# Nanobody substitutions against LSm1

The target is U6 snRNA-associated Sm-like protein LSm1, from Rhabditida.

Target sequence: MELPDPYLAGAVSLLESLGKKVIVQLRDSRTLIGILSSIDQFGNLVLDETIERIHVDKCYGDIPRGVFLIRGENVVLTGEIDETKKVDLKEVDVTEILNMQQEKIEEKKAEIERRVKILADKGYNISEEKMRYSELLLEDIY

Starting nanobody, numbered sequentially along the chain: QVQLVESGGGLVQAGGSLRLSCAASGSISGANLVGWYRQAPGKQRELVAAILSDGTITYADSVKGRFTLSRDNAKNTVYLQMNSLKPEDTAVYYCNVYDRGSYWGQGTQVTVSS

The two are predicted to dock like this:
Amino acid sequence: MELPDPYLAGAVSLLESLGKKVIVQLRDSRTLIGILSSIDQFGNLVLDETIERIHVDKCYGDIPRGVFLIRGENVVLTGEIDETKKVDLKEVDVTEILNMQQEKIEEKKAEIERRVKILADKGYNISEEKMRYSELLLEDIY
Amino acid sequence: QVQLVESGGGLVQAGGSLRLSCAASGSISGANLVGWYRQAPGKQRELVAAILSDGTITYADSVKGRFTLSRDNAKNTVYLQMNSLKPEDTAVYYCNVYDRGSYWGQGTQVTVSS
């Protein structure tokens, strides 16, 4: 999923999206999709019929959220959903996407453990948690 | 930060029942997802049951009809009633709260003997 490079959130640009289905990416990398029902003077958003979309590989799954308040300070990107645009992703149910997400996390943890062991055998002292934190936060697992 | 403490695990004969509890240190009423995962030896951790923010409850196919998930928001506690237990249910069971991030308990062992 790719958003246009010049796309930016702002109170003025979002006013045209009131009542429309929007996508919001948060600072913690979560993706929310919902109907923009209000914007306040501080850029806080209220979305109706909100879902959180979790992406794993070429699959996605949606967790319902209902009415969702987003503090403006947490918004990284916003955009209107173009429902005529086709995406090459397979929708799976909540149970499946959550299991896929957990499997990906465990695969990354195992890889980190393997890399830490290799480095330790070579005499380096690198903590598993520091390496895991760095890789999980930088990878697009979620 | 939410801390989670599981209890109620143990050894039980096949066909028996256990009730797992997960006490949260803070409110879970607004959580996006609250539920249980389990991890058997040598296997990946898998979702067992979850309550979503809209109140919908989802179960893994392997436990449908046997396990019941519920919560008590006043006590910040989540329960997993496990009936008709099978040896393949043997695992460490982890409480999970997904809100602005994922919070995990330390796990409680469930062992089902044949």

Every structure and every effect on binding described here is a computational prediction, not a measurement.

Trial 1. The complex formed by the target and the binder bearing D99R is predicted to be looser than with the starting design, which remains the running best. Asp99 in CDR3 only grazes the target's Arg30, and with arginine the binder has no reliable placement. Bringing a positive charge near Arg30 may cause repulsion.

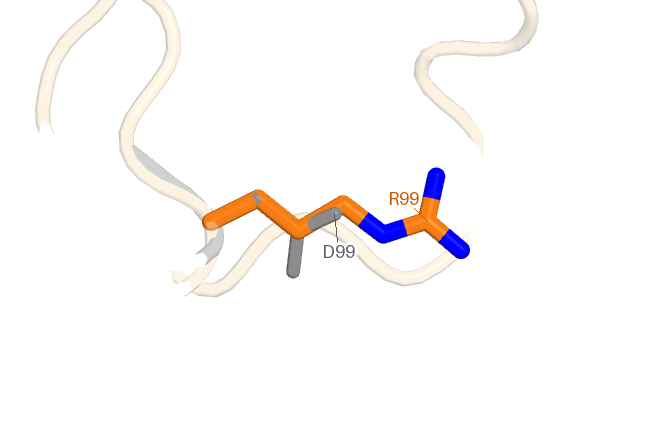
Close-up of D99R, with the old side chain gray and the new one orange; target residues, blue in close-ups, are too distant to appear here. Each close-up shows one of several predicted models, with close polar atoms joined by dashes; the text counts only contacts that most of the models share.

Trial 2. In the presence of Y98I, predicted binding is diminished. Tyr98 in CDR3 hydrogen-bonds to the target's Glu52 and rests against its Glu52, Ile63 and Tyr142. The variant cannot be positioned with confidence, perhaps because isoleucine has neither the hydroxyl nor the reach of tyrosine.

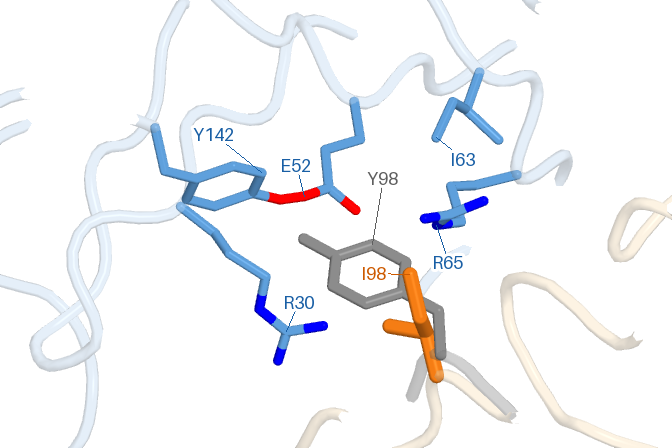
Y98I laid onto the earlier pose, with target Arg30, Glu52, Ile63, Arg65 and Tyr142.

Trial 3. If S53R is introduced, the computed verdict for binding is impairment. Ser53 in CDR2 hydrogen-bonds to the backbone of the target's Pro64, whereas the arginine variant finds no dependable binding position. A long, positive side chain probably fits poorly beside the target's Arg65.

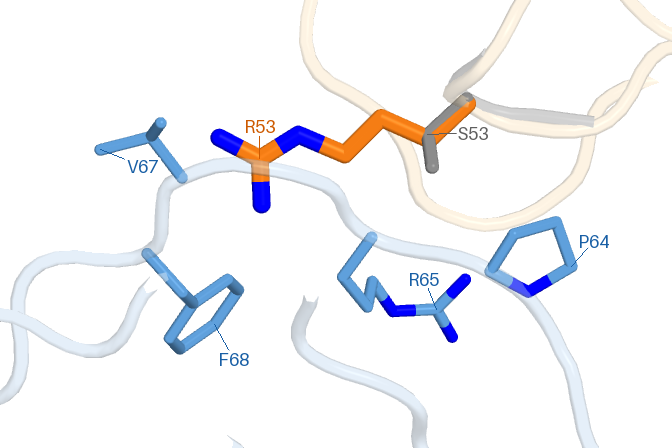
S53R laid onto the earlier pose, with target Pro64, Arg65, Val67 and Phe68.

Trial 4. The binder is changed by N32Q, and weaker predicted binding follows. Asn32 in CDR1 lies against the target's Arg65 and hydrogen-bonds to it through both backbone and side chain. Glutamine keeps the amide, yet no convincing complex emerges. Its extra methylene may push that amide out of position.

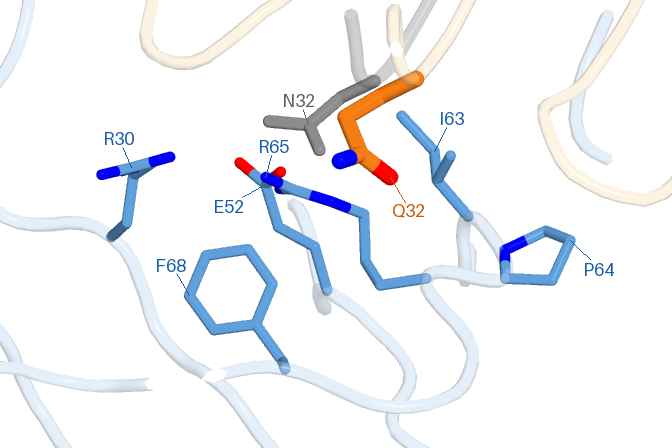
N32Q among target residues including Arg30, Pro64, Arg65 and Phe68.

Trial 5. With the binder bearing L52Q, the complex is expected to be looser than with the running best. Leu52 in CDR2 touches the target's Pro64, on a strand, and Val94, on a helix. The variant's placement is uncertain, plausibly because a polar amide is a poor partner for this nonpolar patch.

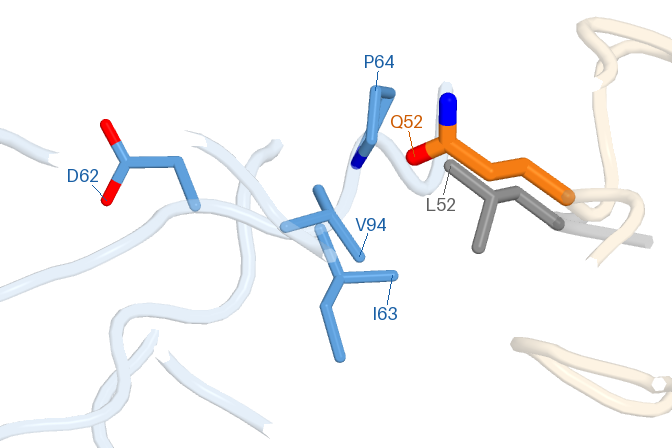
L52Q beside target Asp62, Ile63, Pro64 and Val94.

Trial 6. With D54I present, modelled binding appears diminished. Asp54 in CDR2 sits against the target's Pro64, and the isoleucine variant settles into no clear arrangement. Although proline is nonpolar, this loop position may need a polar or less bulky side chain.

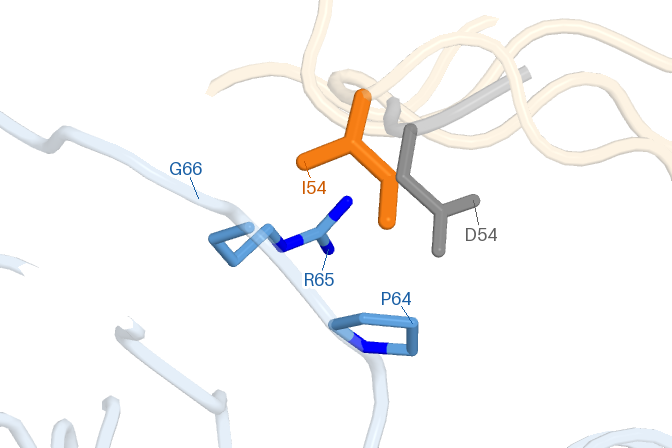
D54I next to target Pro64, Arg65 and Gly66.

Trial 7. If L33N is introduced, the predicted verdict is improvement, and the variant becomes the running best. Leu33 in CDR1 leans on the target's Leu98, while Asn33 instead hydrogen-bonds to the target's Arg65. An amide oxygen is a good acceptor for arginine, which may explain the gain. Other contacts shift too: the binder's Leu52 trades target Val94 for Ile63, its Asp54 meets target Arg65, and its Thr58 meets target Val94. The hydrogen bonds from binder Ser53 to the target's Pro64 backbone and from binder Tyr98 to target Glu52 are lost.

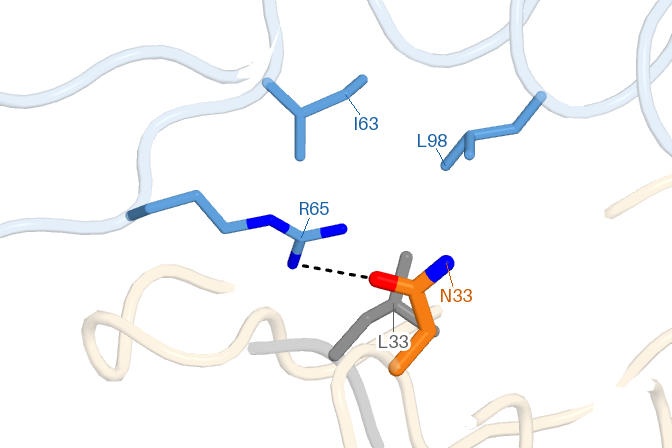
L33N with target Ile63, Arg65 and Leu98.

Trial 8. The binder, now carrying Asn33, is changed by T58I, and predicted binding is impaired. Threonine and isoleucine at this CDR2 position both rest on the target's Val94, so the contacts do not explain the loss. Threonine's hydroxyl or smaller size may matter.

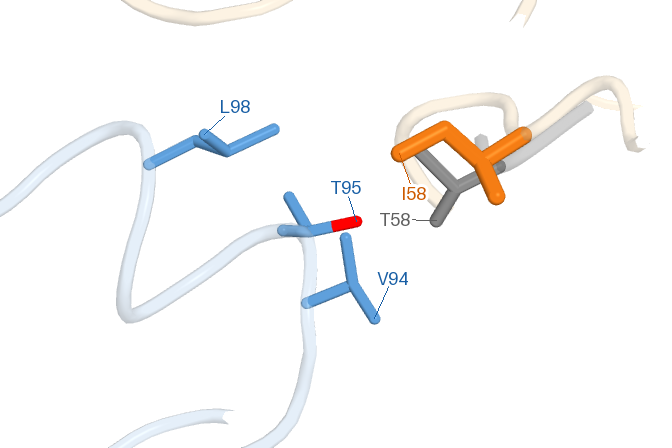
T58I facing target Val94, Thr95 and Leu98.

Trial 9. The complex with the binder bearing T58D is predicted to be far looser than with the running best. Thr58 contacts the target's Val94, but the aspartate variant has no trustworthy placement. A carboxylate is probably costly to bury against this largely nonpolar stretch of helix.

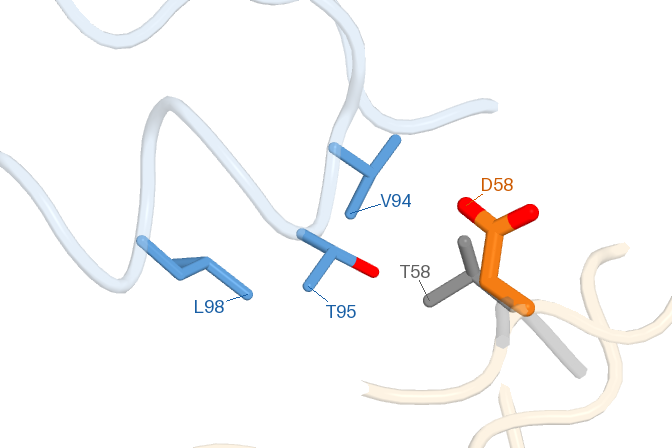
T58D facing target Val94, Thr95 and Leu98.

Trial 10. In the presence of Y98K, computed binding is greatly diminished. In the running best, Tyr98 only brushes the target's Gln101 and Ile105, yet with lysine the binder cannot be placed reliably. Such light contacts do not account for so large a loss, though the results for isoleucine and lysine both suggest that tyrosine is hard to replace here.

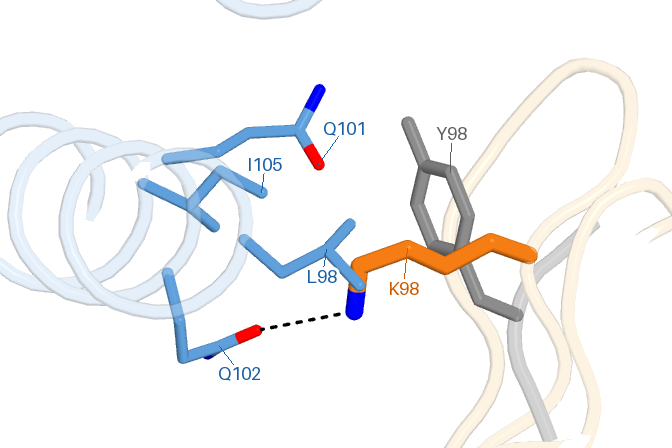
Y98K near target Leu98, Gln101, Gln102 and Ile105.

Trial 11. If T58W is introduced, the predicted verdict is severe impairment. Where Thr58 fits against the target's Val94, tryptophan leaves the complex ill defined, and its indole is probably too large. Taken with isoleucine and aspartate, this points to a need for a small, polar, uncharged residue.

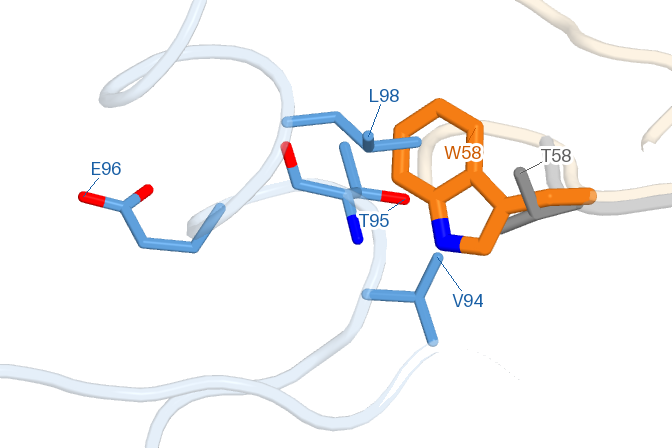
T58W laid onto the earlier pose, with target Val94, Thr95, Glu96 and Leu98.

Trial 12. The binder is changed by N32D, and enhanced binding is predicted, so the substitution joins L33N in the running best. Asp32 keeps asparagine's backbone hydrogen bond and packing with the target's Arg65, and adds a salt bridge to the target's Arg30. It likely helps by offering a negative charge to this basic patch without the added length of glutamine.

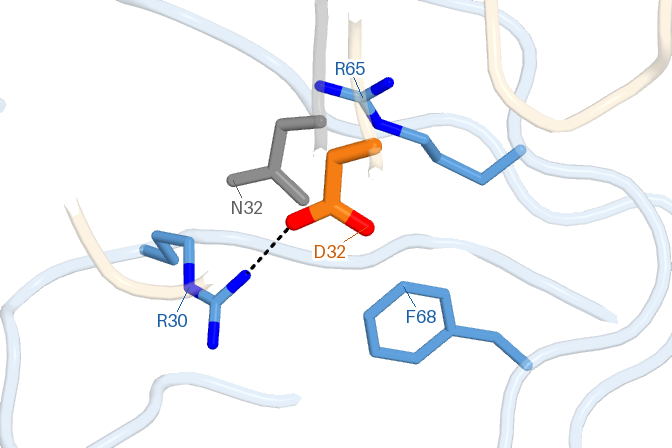
N32D with target Arg30, Arg65 and Phe68.

Trial 13. The complex with the binder bearing D54S is predicted to be tighter than with the running best, and the substitution is carried forward. Like aspartate, Ser54 lies against the target's Pro64 and Arg65, but it also hydrogen-bonds to the Pro64 backbone. The binder's Ser53 gains a hydrogen bond to target Arg65, its Thr56 reaches target Pro64, and its Ser102 hydrogen-bonds to target Gln102. A small side chain with a hydroxyl donor, which neither aspartate nor isoleucine offers, may seat CDR2 better on the strand.

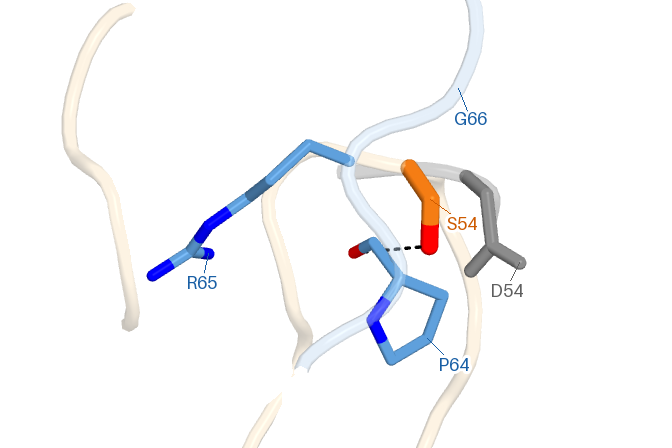
D54S next to target Pro64, Arg65 and Gly66.

Trial 14. With R100L present, predicted binding falls sharply. Arg100 in CDR3 makes only glancing contact with Asp28 in a target loop. Leucine has no lasting contact with the target, and the binder's Thr56 loses its hold on target Pro64. Longer-range attraction between arginine and Asp28 may contribute, but the contacts hardly explain the size of the drop.

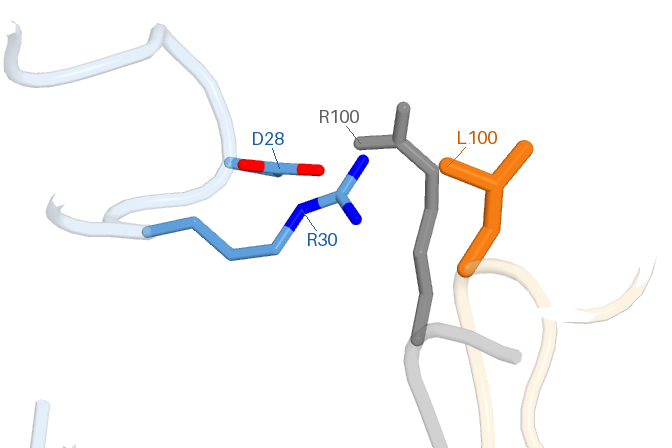
R100L near target Asp28 and Arg30.

Trial 15. If D32M is introduced, the computed verdict is impairment. Met32 retains the backbone hydrogen bond to the target's Arg65 and lies along that residue, but cannot form the salt bridge with target Arg30. Packing seems a poor replacement for charge here, consistent with aspartate's advantage over asparagine.

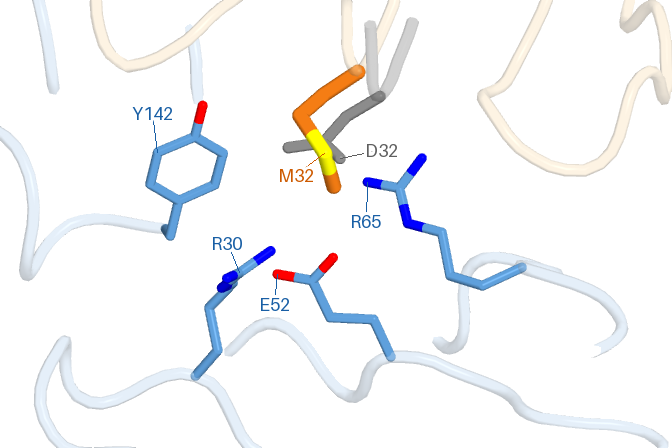
D32M with target Arg30, Glu52, Arg65 and Tyr142.

Trial 16. The binder is changed by S53A, and much weaker predicted binding follows. Ser53 hydrogen-bonds to the target's Arg65, which alanine scarcely reaches. The binder's Asp32 and Asn33 also lose their hydrogen bonds to Arg65, and a new contact between its Tyr98 and target Gln101 does not compensate. The serine hydroxyl may hold the arginine where CDR1 can engage it.

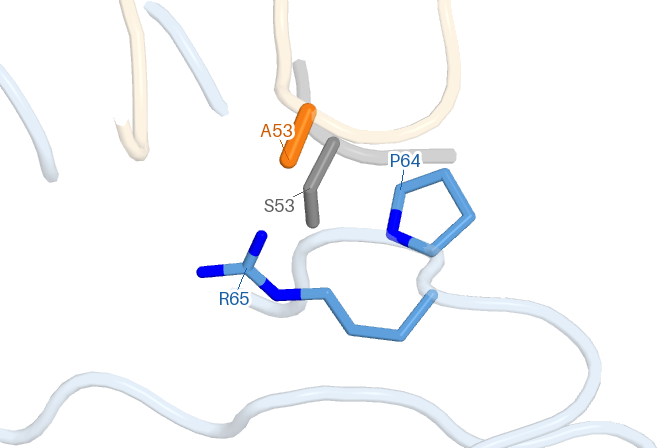
S53A beside target Pro64 and Arg65.

Trial 17. The complex with the binder bearing Y59K is expected to be about as tight as with the running best, and the substitution is not kept. Tyrosine and lysine at this CDR2 position both merely skim the target's Thr95, suggesting a tolerant site at the edge of the interface.

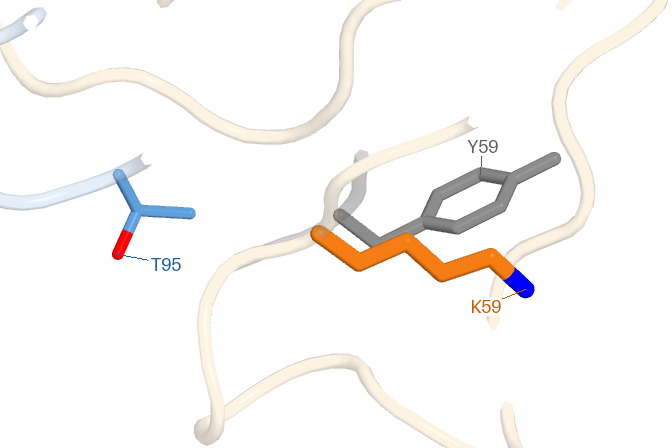
Y59K near target Thr95.

Trial 18. In the presence of R100V, modelled binding is greatly diminished. Valine gives up arginine's faint contact with the target's Asp28 and finds no stable partner, and binder Thr56 again parts from target Pro64. The parallel with leucine suggests that the cost lies in losing arginine, though the contacts leave the reason unclear.

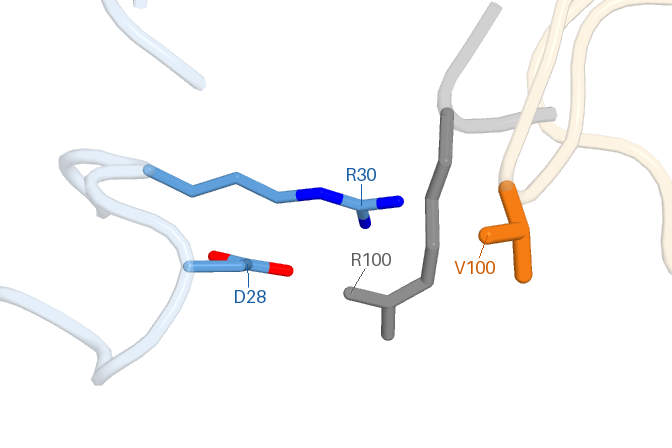
R100V near target Asp28 and Arg30.

The best design overall comes from trial 13 and carries L33N, N32D and D54S. It is predicted to bind far better than the starting design, with moderate confidence in the modelled interface.

Final sequence: QVQLVESGGGLVQAGGSLRLSCAASGSISGADNVGWYRQAPGKQRELVAAILSSGTITYADSVKGRFTLSRDNAKNTVYLQMNSLKPEDTAVYYCNVYDRGSYWGQGTQVTVSS

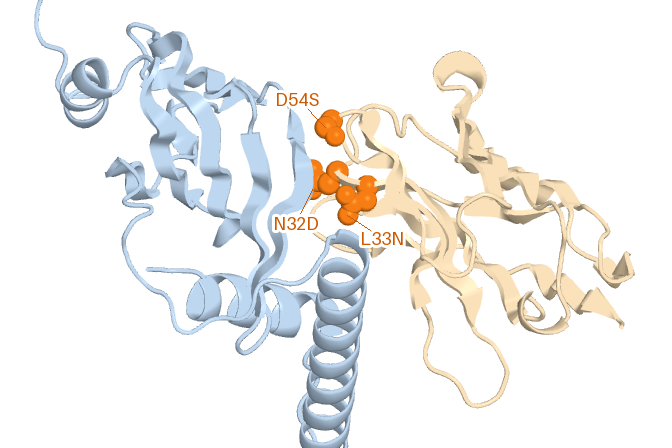
The whole final complex, with the target pale blue, the binder pale orange and the side chains changed by N32D, L33N and D54S as orange spheres.

Against the target's strand residues Arg30, Pro64 and Arg65, the predictions favor short polar side chains on the binder. These are a carboxylate at position 32 for Arg30, an amide at 33 and a hydroxyl at 53 for Arg65, and a hydroxyl at 54 for the Pro64 backbone. Beside them, they favor nonpolar Leu52 against target Ile63 and Pro64, and compact, neutral Thr58 against target Val94 and Thr95. The binder's framework residues Tyr37, Leu47 and Trp104 cover the target helix from Thr95 to Gln102, although no trial tests them.

The predictions also favor keeping the binder's Tyr98, Asp99 and Arg100 despite their sparse contacts, while position 59 tolerates lysine. They argue against longer neutral side chains at 32, a polar amide at 52, loss of the hydroxyl at 53, a branched hydrophobe at 54, bulk or negative charge at 58, arginine at 53 or 99 near the target's own arginines, and aliphatic residues at 100.